# Antibody Fv design against acyl-CoA-binding domain-containing protein 6

The site on acyl-CoA-binding domain-containing protein 6 poses a problem of mixed chemistry. Its helices and a connecting loop put acidic, basic and neutral polar groups close to leucines and tyrosines. A binder must cover the nonpolar surface without leaving buried polar groups unpaired.

Target sequence: MGLKEEFEEHAEKVNTLTELPSNEDLLILYGLYKQAKFGPVDTSRPGMFSMKERAKWDAWKAVEGKSSEEAMNDYITKVKQLLEVAASKAST

Starting Fv: VH: EVQLLESGGGLVQPGGSLRLTCATSGFTLSRSSMSWVRQAPGKGLEWVSSYDRFYEEYYYADSVKGRFTISRDNSKSTLSLHMNSLRAEDSALYFCAKDSNKRGKGPSFDSWGQGTLVTVSS VL: DIQMTQSPSTLSASVGDRVTITCRASQSLSNFFAWYQQKPGKAPKLLIYTISNLQSGVPSRFSGSGSGTEFTLTISSLQPDDFATYYCQHYRYGASTFGQGTKVEIK

Here is the predicted structure of the unmutated complex.
Amino acid sequence: MGLKEEFEEHAEKVNTLTELPSNEDLLILYGLYKQAKFGPVDTSRPGMFSMKERAKWDAWKAVEGKSSEEAMNDYITKVKQLLEVAASKAST
Amino acid sequence: EVQLLESGGGLVQPGGSLRLTCATSGFTLSRSSMSWVRQAPGKGLEWVSSYDRFYEEYYYADSVKGRFTISRDNSKSTLSLHMNSLRAEDSALYFCAKDSNKRGKGPSFDSWGQGTLVTVSS
Amino acid sequence: DIQMTQSPSTLSASVGDRVTITCRASQSLSNFFAWYQQKPGKAPKLLIYTISNLQSGVPSRFSGSGSGTEFTLTISSLQPDDFATYYCQHYRYGASTFGQGTKVEIK
Repeated sequence: MGLKEEFEEHAEKVNTLTELPSNEDLLILYGLYKQAKFGPVDTSRPGMFSMKERAKWDAWKAVEGKSSEEAMNDYITKVKQLLEVAASKAST
Repeated sequence: EVQLLESGGGLVQPGGSLRLTCATSGFTLSRSSMSWVRQAPGKGLEWVSSYDRFYEEYYYADSVKGRFTISRDNSKSTLSLHMNSLRAEDSALYFCAKDSNKRGKGPSFDSWGQGTLVTVSS
Repeated sequence: DIQMTQSPSTLSASVGDRVTITCRASQSLSNFFAWYQQKPGKAPKLLIYTISNLQSGVPSRFSGSGSGTEFTLTISSLQPDDFATYYCQHYRYGASTFGQGTKVEIK
């Protein structure tokens, strides 16, 4: 399985979580996903009245220096960590 | 019981606008991924637009980008599709569909409305 | 841009026949792949999710398989209730792609 295929698989696997990750983890995943798929953010930072959209933009901006391959690998790693935590919670 | 009921279809001239509404019940709209899927007469299914609960983002098929806007009113449990600059090829039965969001099922449309018909004709 | 092509477009078969419908993708896909049944005048009904998992209430004569670029829906013994059009679908984060459909006609 190639890197891109593994990345896409994990992008779909995150949808199997019954509980949403923390907002912090969601933003990390969001930024990495956008960087991997679309490269560096190319829009202006949203205005103050769009707080949620600003947080998403900031998360993407924070990873703009990563290559597509680095972003894919980091995304996969983060999803695996979240899946492992979810599995651990189910056992308790 | 999950129920989805589309309304707002009708006959419209090319270049016109319509607003479709999907009334929802039996689940929490704000925590659910939702889609609009259309089917032209005698043709197959075509995905149009989605709301993704995970990233809280809206997505559009290339054929409708810039012309259609999906929105939600969680207090009224309604999903809407605003359609502008309508074209003949937009004529279709428009379905509202709910993603499963259930553990172990993955993304799939497990609930559908009956559809509302949009006819774009000169 | 992902294209999903179903074959055959139309299939005529007798009750009791084994029916196979194939969906081919223009590029390799993840495992979030589903099959739907649609009868005339009705909304689609989910049959199979995640390539091979049977939706609740769907008869066991339906099965799914595949990976990569080729996916298959099989009806092991066609019943009169199976006259319908079948669609494959790949769900990719926030977006979906449907095949063009396969109409199954019962002789």

Numbering is sequential along each chain. All structures and changes in binding here are predictions, not measurements. Each round edits the parent sequence, the best design up to that point, and is compared with it.

Round 1. Heavy Y55S is predicted to be harmful. The CDR-H2 tyrosine lies against target L29 and Y30 and hydrogen-bonds to target Y75 and, through the backbone, K56. The serine variant cannot be placed reliably, perhaps because serine lacks both the ring's surface and its reach. The parent sequence stays.

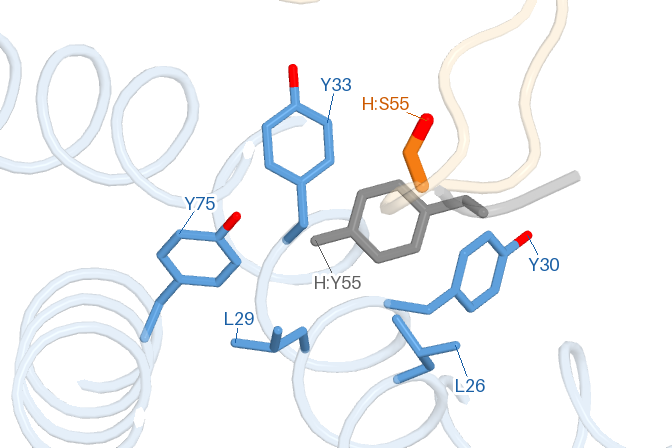
Heavy Y55S near target L26, L29, Y30, Y33 and Y75, with the old side chain gray, the new one orange and target residues blue. Dashes in these pictures mark polar contacts in a single prediction; some don't hold up in repeat predictions, and the text doesn't count them.

Round 2. Heavy E56S leaves predicted affinity about the same and is not kept. This CDR-H2 position loses its salt bridge to target K52 but retains the backbone hydrogen bond to target K56. The bridge may contribute little, or new contacts may offset it: heavy R53 meets target L20, and light R92 pairs with target E12.

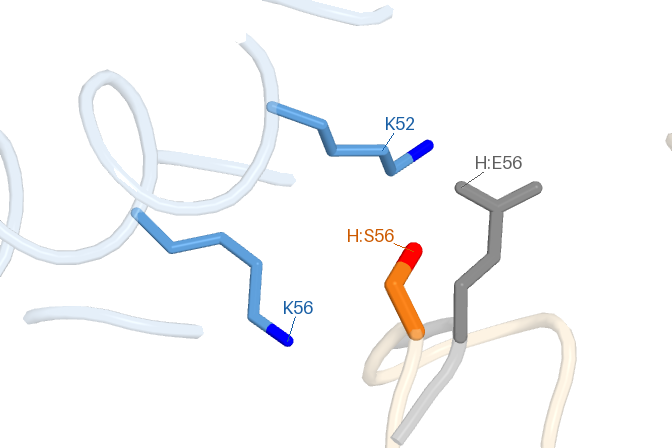
Heavy E56S with target K52 and K56.

Round 3. With light F32H, predicted affinity decreases, so the edit is dropped. The CDR-L1 phenylalanine rests on target E12 and K13, whereas the histidine variant has no dependable modelled arrangement. A smaller, more polar ring may cover the aliphatic parts of those side chains less well.

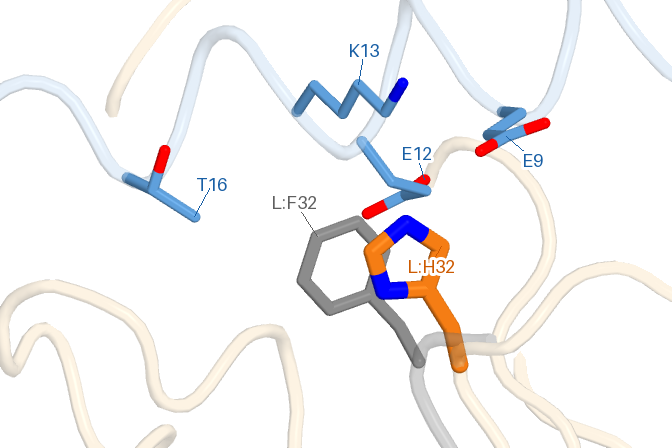
Light F32H with target E9, E12, K13 and T16.

Round 4. Heavy N101P/R103L ranks better and becomes the parent sequence. In CDR-H3, N101 has no consistent contact and R103 leans on target T18. After the edits, P101 sits against target T16 and L17, while L103 meets target L17, A86 and A87 and forms a main-chain hydrogen bond with T16. Heavy R31, R53 and F54 gain contact with the target loop, though heavy Y55 leaves target L29 and light Y93 leaves target Y33. Nonpolar side chains plausibly suit this leucine and alanine patch, but the gain belongs to the pair.

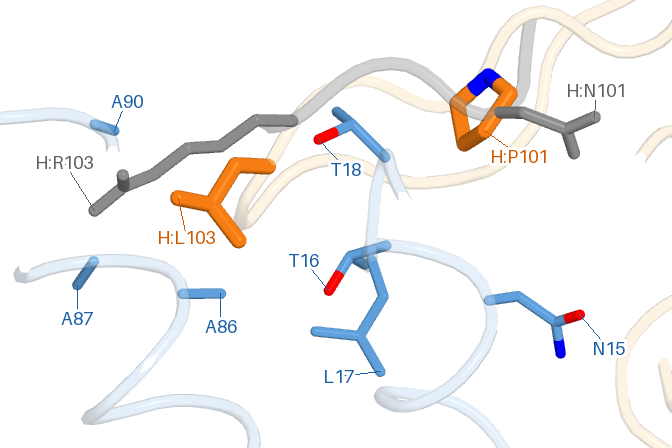
Heavy N101P/R103L with target N15, T16, L17, T18, A86, A87 and A90, the old binder laid onto the new pose.

Round 5. Heavy L103G is expected to reduce affinity, and leucine stays. Glycine only grazes target T16 and T18, giving up the nonpolar patch and the main-chain bond. Heavy F54 and P101 also lose target L17, and heavy G104 loses its bond to T16. The leucine seems to hold its neighbors in place as well as covering surface.

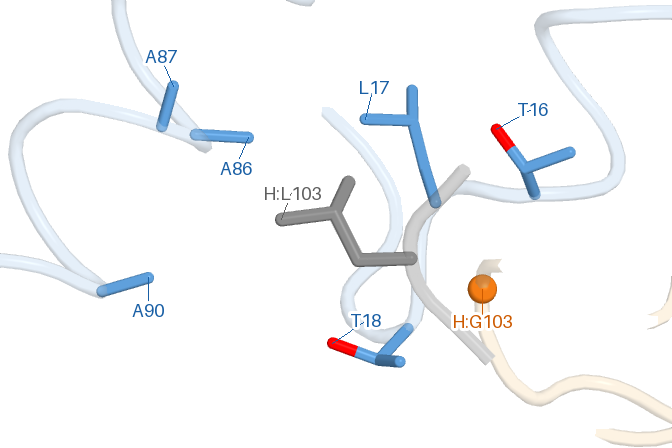
Heavy L103G with target T16, L17, T18, A86, A87 and A90.

Round 6. Light S30D makes the Fv far less likely to bind, by the model, and is discarded. The CDR-L1 serine hydrogen-bonds to target E12. The variant's placement is uncertain, but replacing a donor with a carboxylate beside a glutamate probably introduces repulsion.

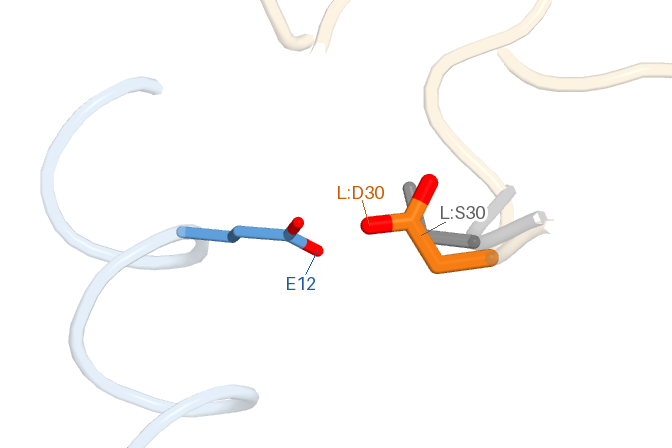
Light S30D beside target E12, the variant laid onto the earlier design's pose.

Round 7. Heavy R53S/G104S ranks far worse, and neither edit is kept. R53 in CDR-H2 hydrogen-bonds to the backbone of target L17 and T18 and lies along L20. G104 in CDR-H3 makes a backbone hydrogen bond to target T16. No trustworthy complex emerges for the variant. Serine may be too short at 53 or crowd the loop at 104, and this round cannot separate the two.

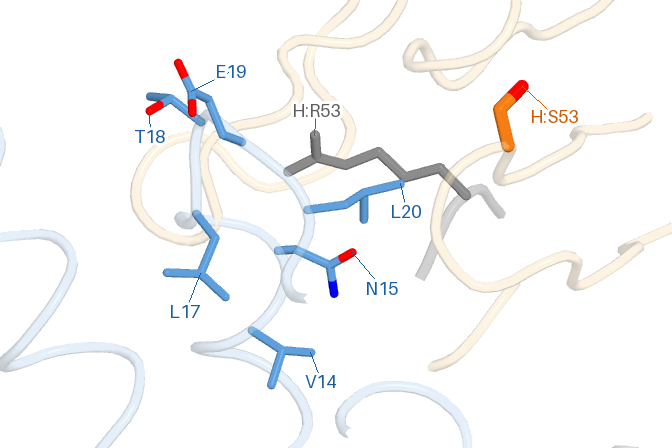
Heavy R53S with target V14, N15, L17, T18, E19 and L20, the variant laid onto the earlier design's pose.

Round 8. Predicted affinity decreases sharply with heavy F54Y, which is set aside. The CDR-H2 phenylalanine occupies a nonpolar hollow formed by target V14, L17, L20, P21, L26 and L29. The tyrosine variant cannot be positioned with confidence. Its hydroxyl may add bulk and an unpaired polar group where neither fits.

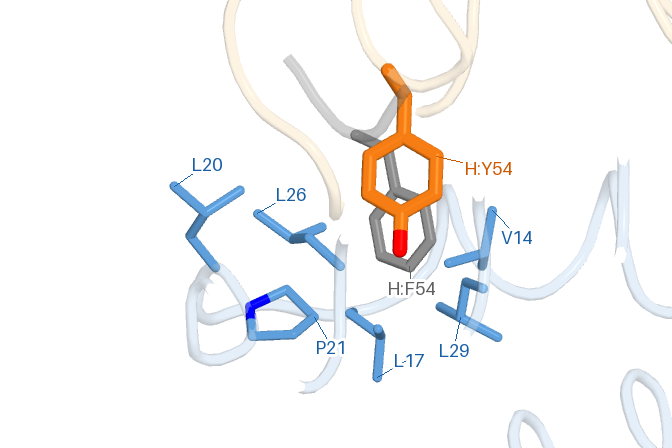
Heavy F54Y with target V14, L17, L20, P21, L26 and L29.

Round 9. Light S30N/Y91S is predicted to be harmful, so the parent sequence stands. N30 preserves the hydrogen bond to target E12. In CDR-L3, Y91 covers and hydrogen-bonds to target N15, while S91 only brushes E12. Heavy P101, G104 and P107 also lose contacts. The missing tyrosine is the likelier cause, although it is not tested alone.

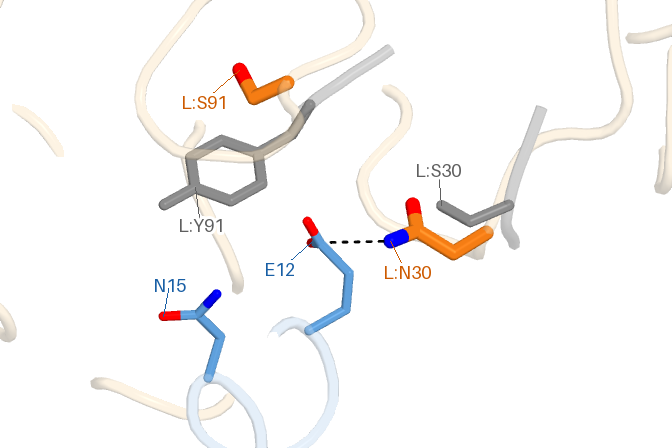
Light S30N/Y91S with target E12 and N15.

Round 10. Heavy P101M is expected to reduce affinity greatly and is not adopted. Proline fits against target T16 and L17, but the methionine variant has no reliable placement. Since both are nonpolar, proline's compact shape or its restraint of CDR-H3 may be what matters.

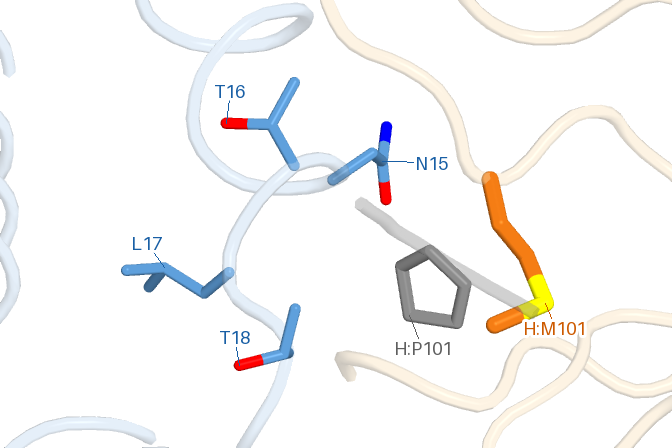
Heavy P101M with target N15, T16, L17 and T18.

Round 11. Light Y93I is predicted to be harmless, with no gain, and is not carried forward. The CDR-L3 tyrosine only skims target E8, A11, E12, Y33 and K37, and isoleucine makes no lasting contact. Light Y91 also stops resting on target N15. Position 93 appears to bear little load in this parent sequence.

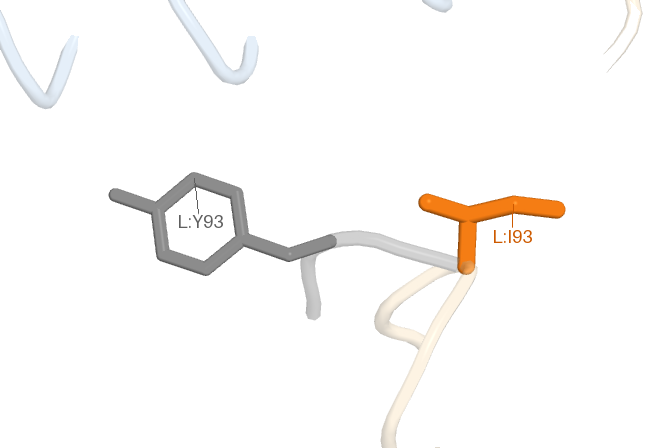
Light Y93I, the old binder laid onto the new pose, with no target residue close enough to draw.

Round 12. With heavy F54I, predicted affinity increases greatly, and the variant becomes the parent sequence. Isoleucine touches target V14 and N15 instead of spanning the hollow as phenylalanine does. Light Y93 regains target Y33, while heavy G104 loses its bond to T16. These contacts do not explain so large a gain. One possibility, consistent with the tyrosine result, is that a smaller nonpolar side chain lets CDR-H2 sit more easily.

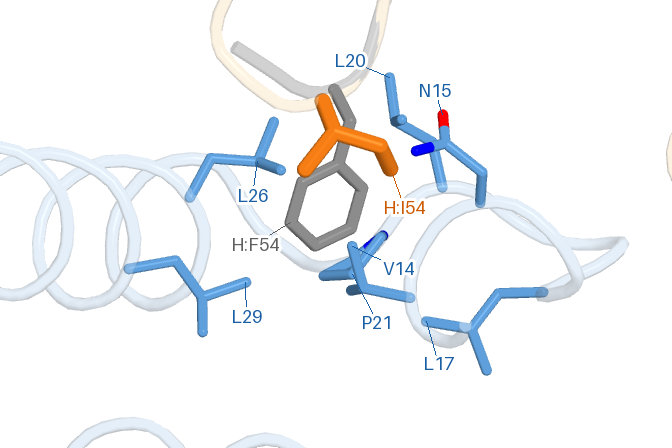
Heavy F54I with target V14, N15, L17, L20, P21, L26 and L29.

Round 13. Heavy S33K/light F32I ranks far worse and is dropped. S33 in CDR-H1 has no regular partner, and K33 comes only marginally near target E12 and N15. Light I32 meets target E9, E12 and K13, where F32 covers E12 and T16. Heavy G104 gains backbone bonds, but heavy R31 loses its bond to the target L20 backbone. An unpaired lysine or the missing ring could be responsible.

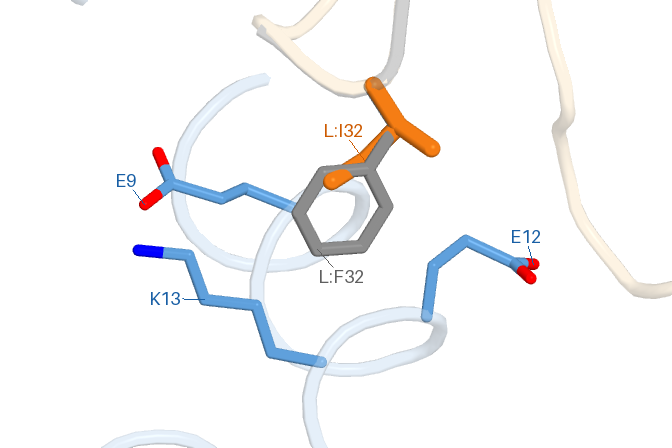
Light F32I with target E9, E12 and K13, the old binder laid onto the new pose.

Round 14. Light F32W has little effect on predicted affinity, so phenylalanine remains. Tryptophan keeps contact with target E12 and exchanges T16 for N15. Heavy G104 recovers its bond to target T16, while heavy P107 leaves N15. Taken with the histidine and isoleucine variants, this suggests that a largely nonpolar ring suits the position.

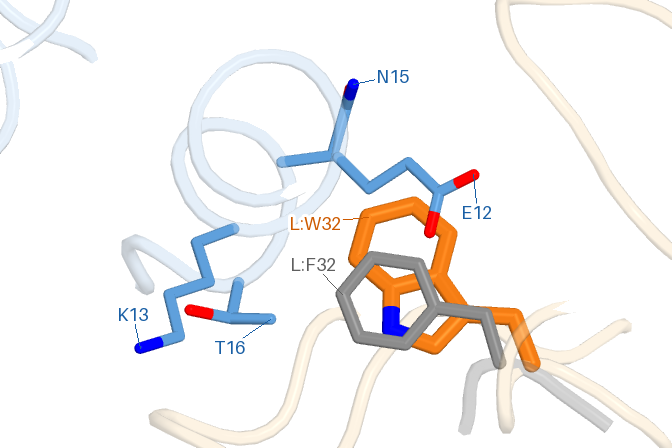
Light F32W with target E12, K13, N15 and T16.

Round 15. Light S30R/Y93R ranks level with the parent sequence and is not kept. R30 gives up the hydrogen bond to target E12 and only approaches target M1, E5 and E9. R93 loses tyrosine's contact with target A11, keeps Y33, and adds hydrogen bonds to Y33 and, through the backbone, E12. Heavy D52 gains a bond to target N15. Gains and losses may cancel, and neither arginine forms a salt bridge despite the acidic surroundings.

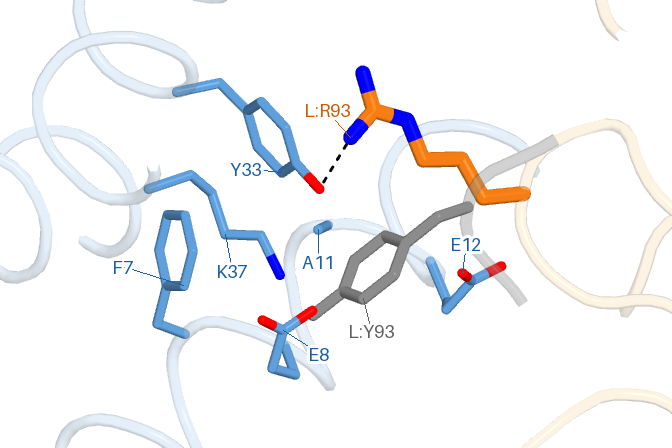
Light Y93R with target F7, E8, A11, E12, Y33 and K37.

Round 16. Heavy R31L is about as likely to bind as the parent sequence, by the model, and arginine stays. Both side chains lie against target L20 from CDR-H1, but only arginine hydrogen-bonds to its backbone. That bond seems dispensable when the nonpolar contact survives.

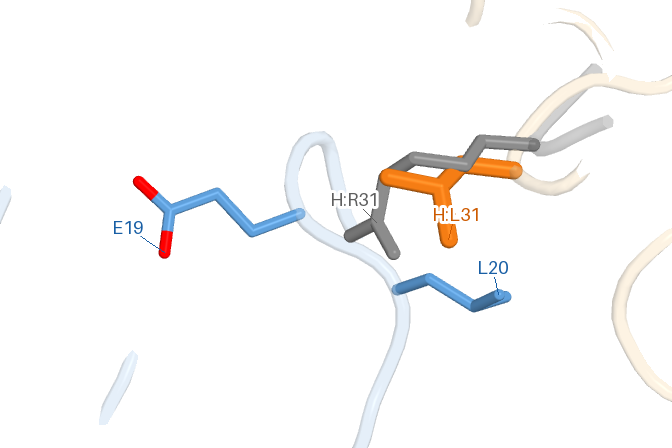
Heavy R31L with target E19 and L20.

Round 17. Heavy S33N is expected to enhance affinity and is kept. Where serine has no steady partner, asparagine hydrogen-bonds to target N15. Heavy D52 and R53 also gain bonds to N15, and heavy G104 regains target T16, although light Y93 leaves target Y33. A neutral amide, longer than serine and shorter than lysine, plausibly completes a polar network around N15.

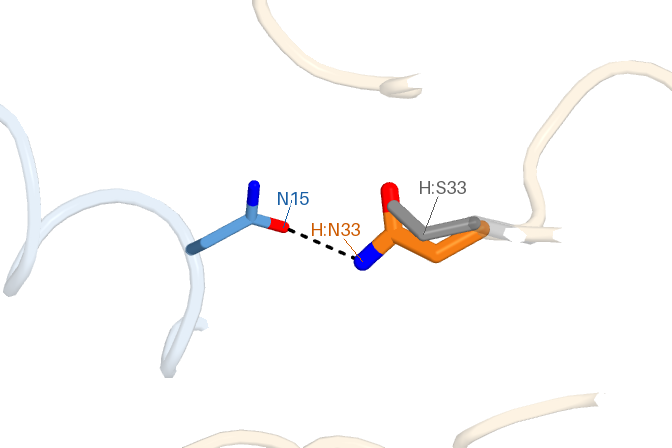
Heavy S33N with target N15.

The best design overall carries heavy S33N/F54I/N101P/R103L and an unchanged light chain. It ranks far better than the start, and its interface is predicted with confidence.

Final Fv: VH: EVQLLESGGGLVQPGGSLRLTCATSGFTLSRSNMSWVRQAPGKGLEWVSSYDRIYEEYYYADSVKGRFTISRDNSKSTLSLHMNSLRAEDSALYFCAKDSPKLGKGPSFDSWGQGTLVTVSS VL: DIQMTQSPSTLSASVGDRVTITCRASQSLSNFFAWYQQKPGKAPKLLIYTISNLQSGVPSRFSGSGSGTEFTLTISSLQPDDFATYYCQHYRYGASTFGQGTKVEIK

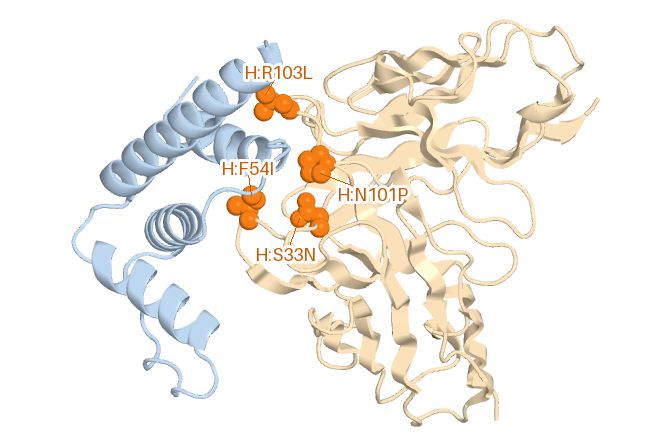
The final complex, with the target pale blue, the binder pale orange and side chains that differ from the start as orange spheres.

## What this target wants from a binder

The predictions favor a binder centered on target V14 to L20. They prefer isoleucine to an aromatic ring at heavy 54, near target V14 and L26. In CDR-H3 they favor proline at heavy 101 against target T16, and leucine at heavy 103 against target L17, A86 and A87. Target N15 is best served by hydrogen-bonding partners: asparagine at heavy 33, alongside heavy D52 and R53.

Around this core, the predictions favor tyrosine at heavy 55, reaching target Y75, and phenylalanine or tryptophan at light 32, over target E12. Heavy R53, heavy G104 and light Y91 look worth preserving, though each is changed only as part of a pair. Heavy 31, heavy 56 and light 93 tolerate the replacements tried.

The changes to avoid, by the model, are a negative charge at light 30 beside target E12, tyrosine at heavy 54, methionine at heavy 101, histidine at light 32, and cutting heavy 55 or 103 down to a very small residue.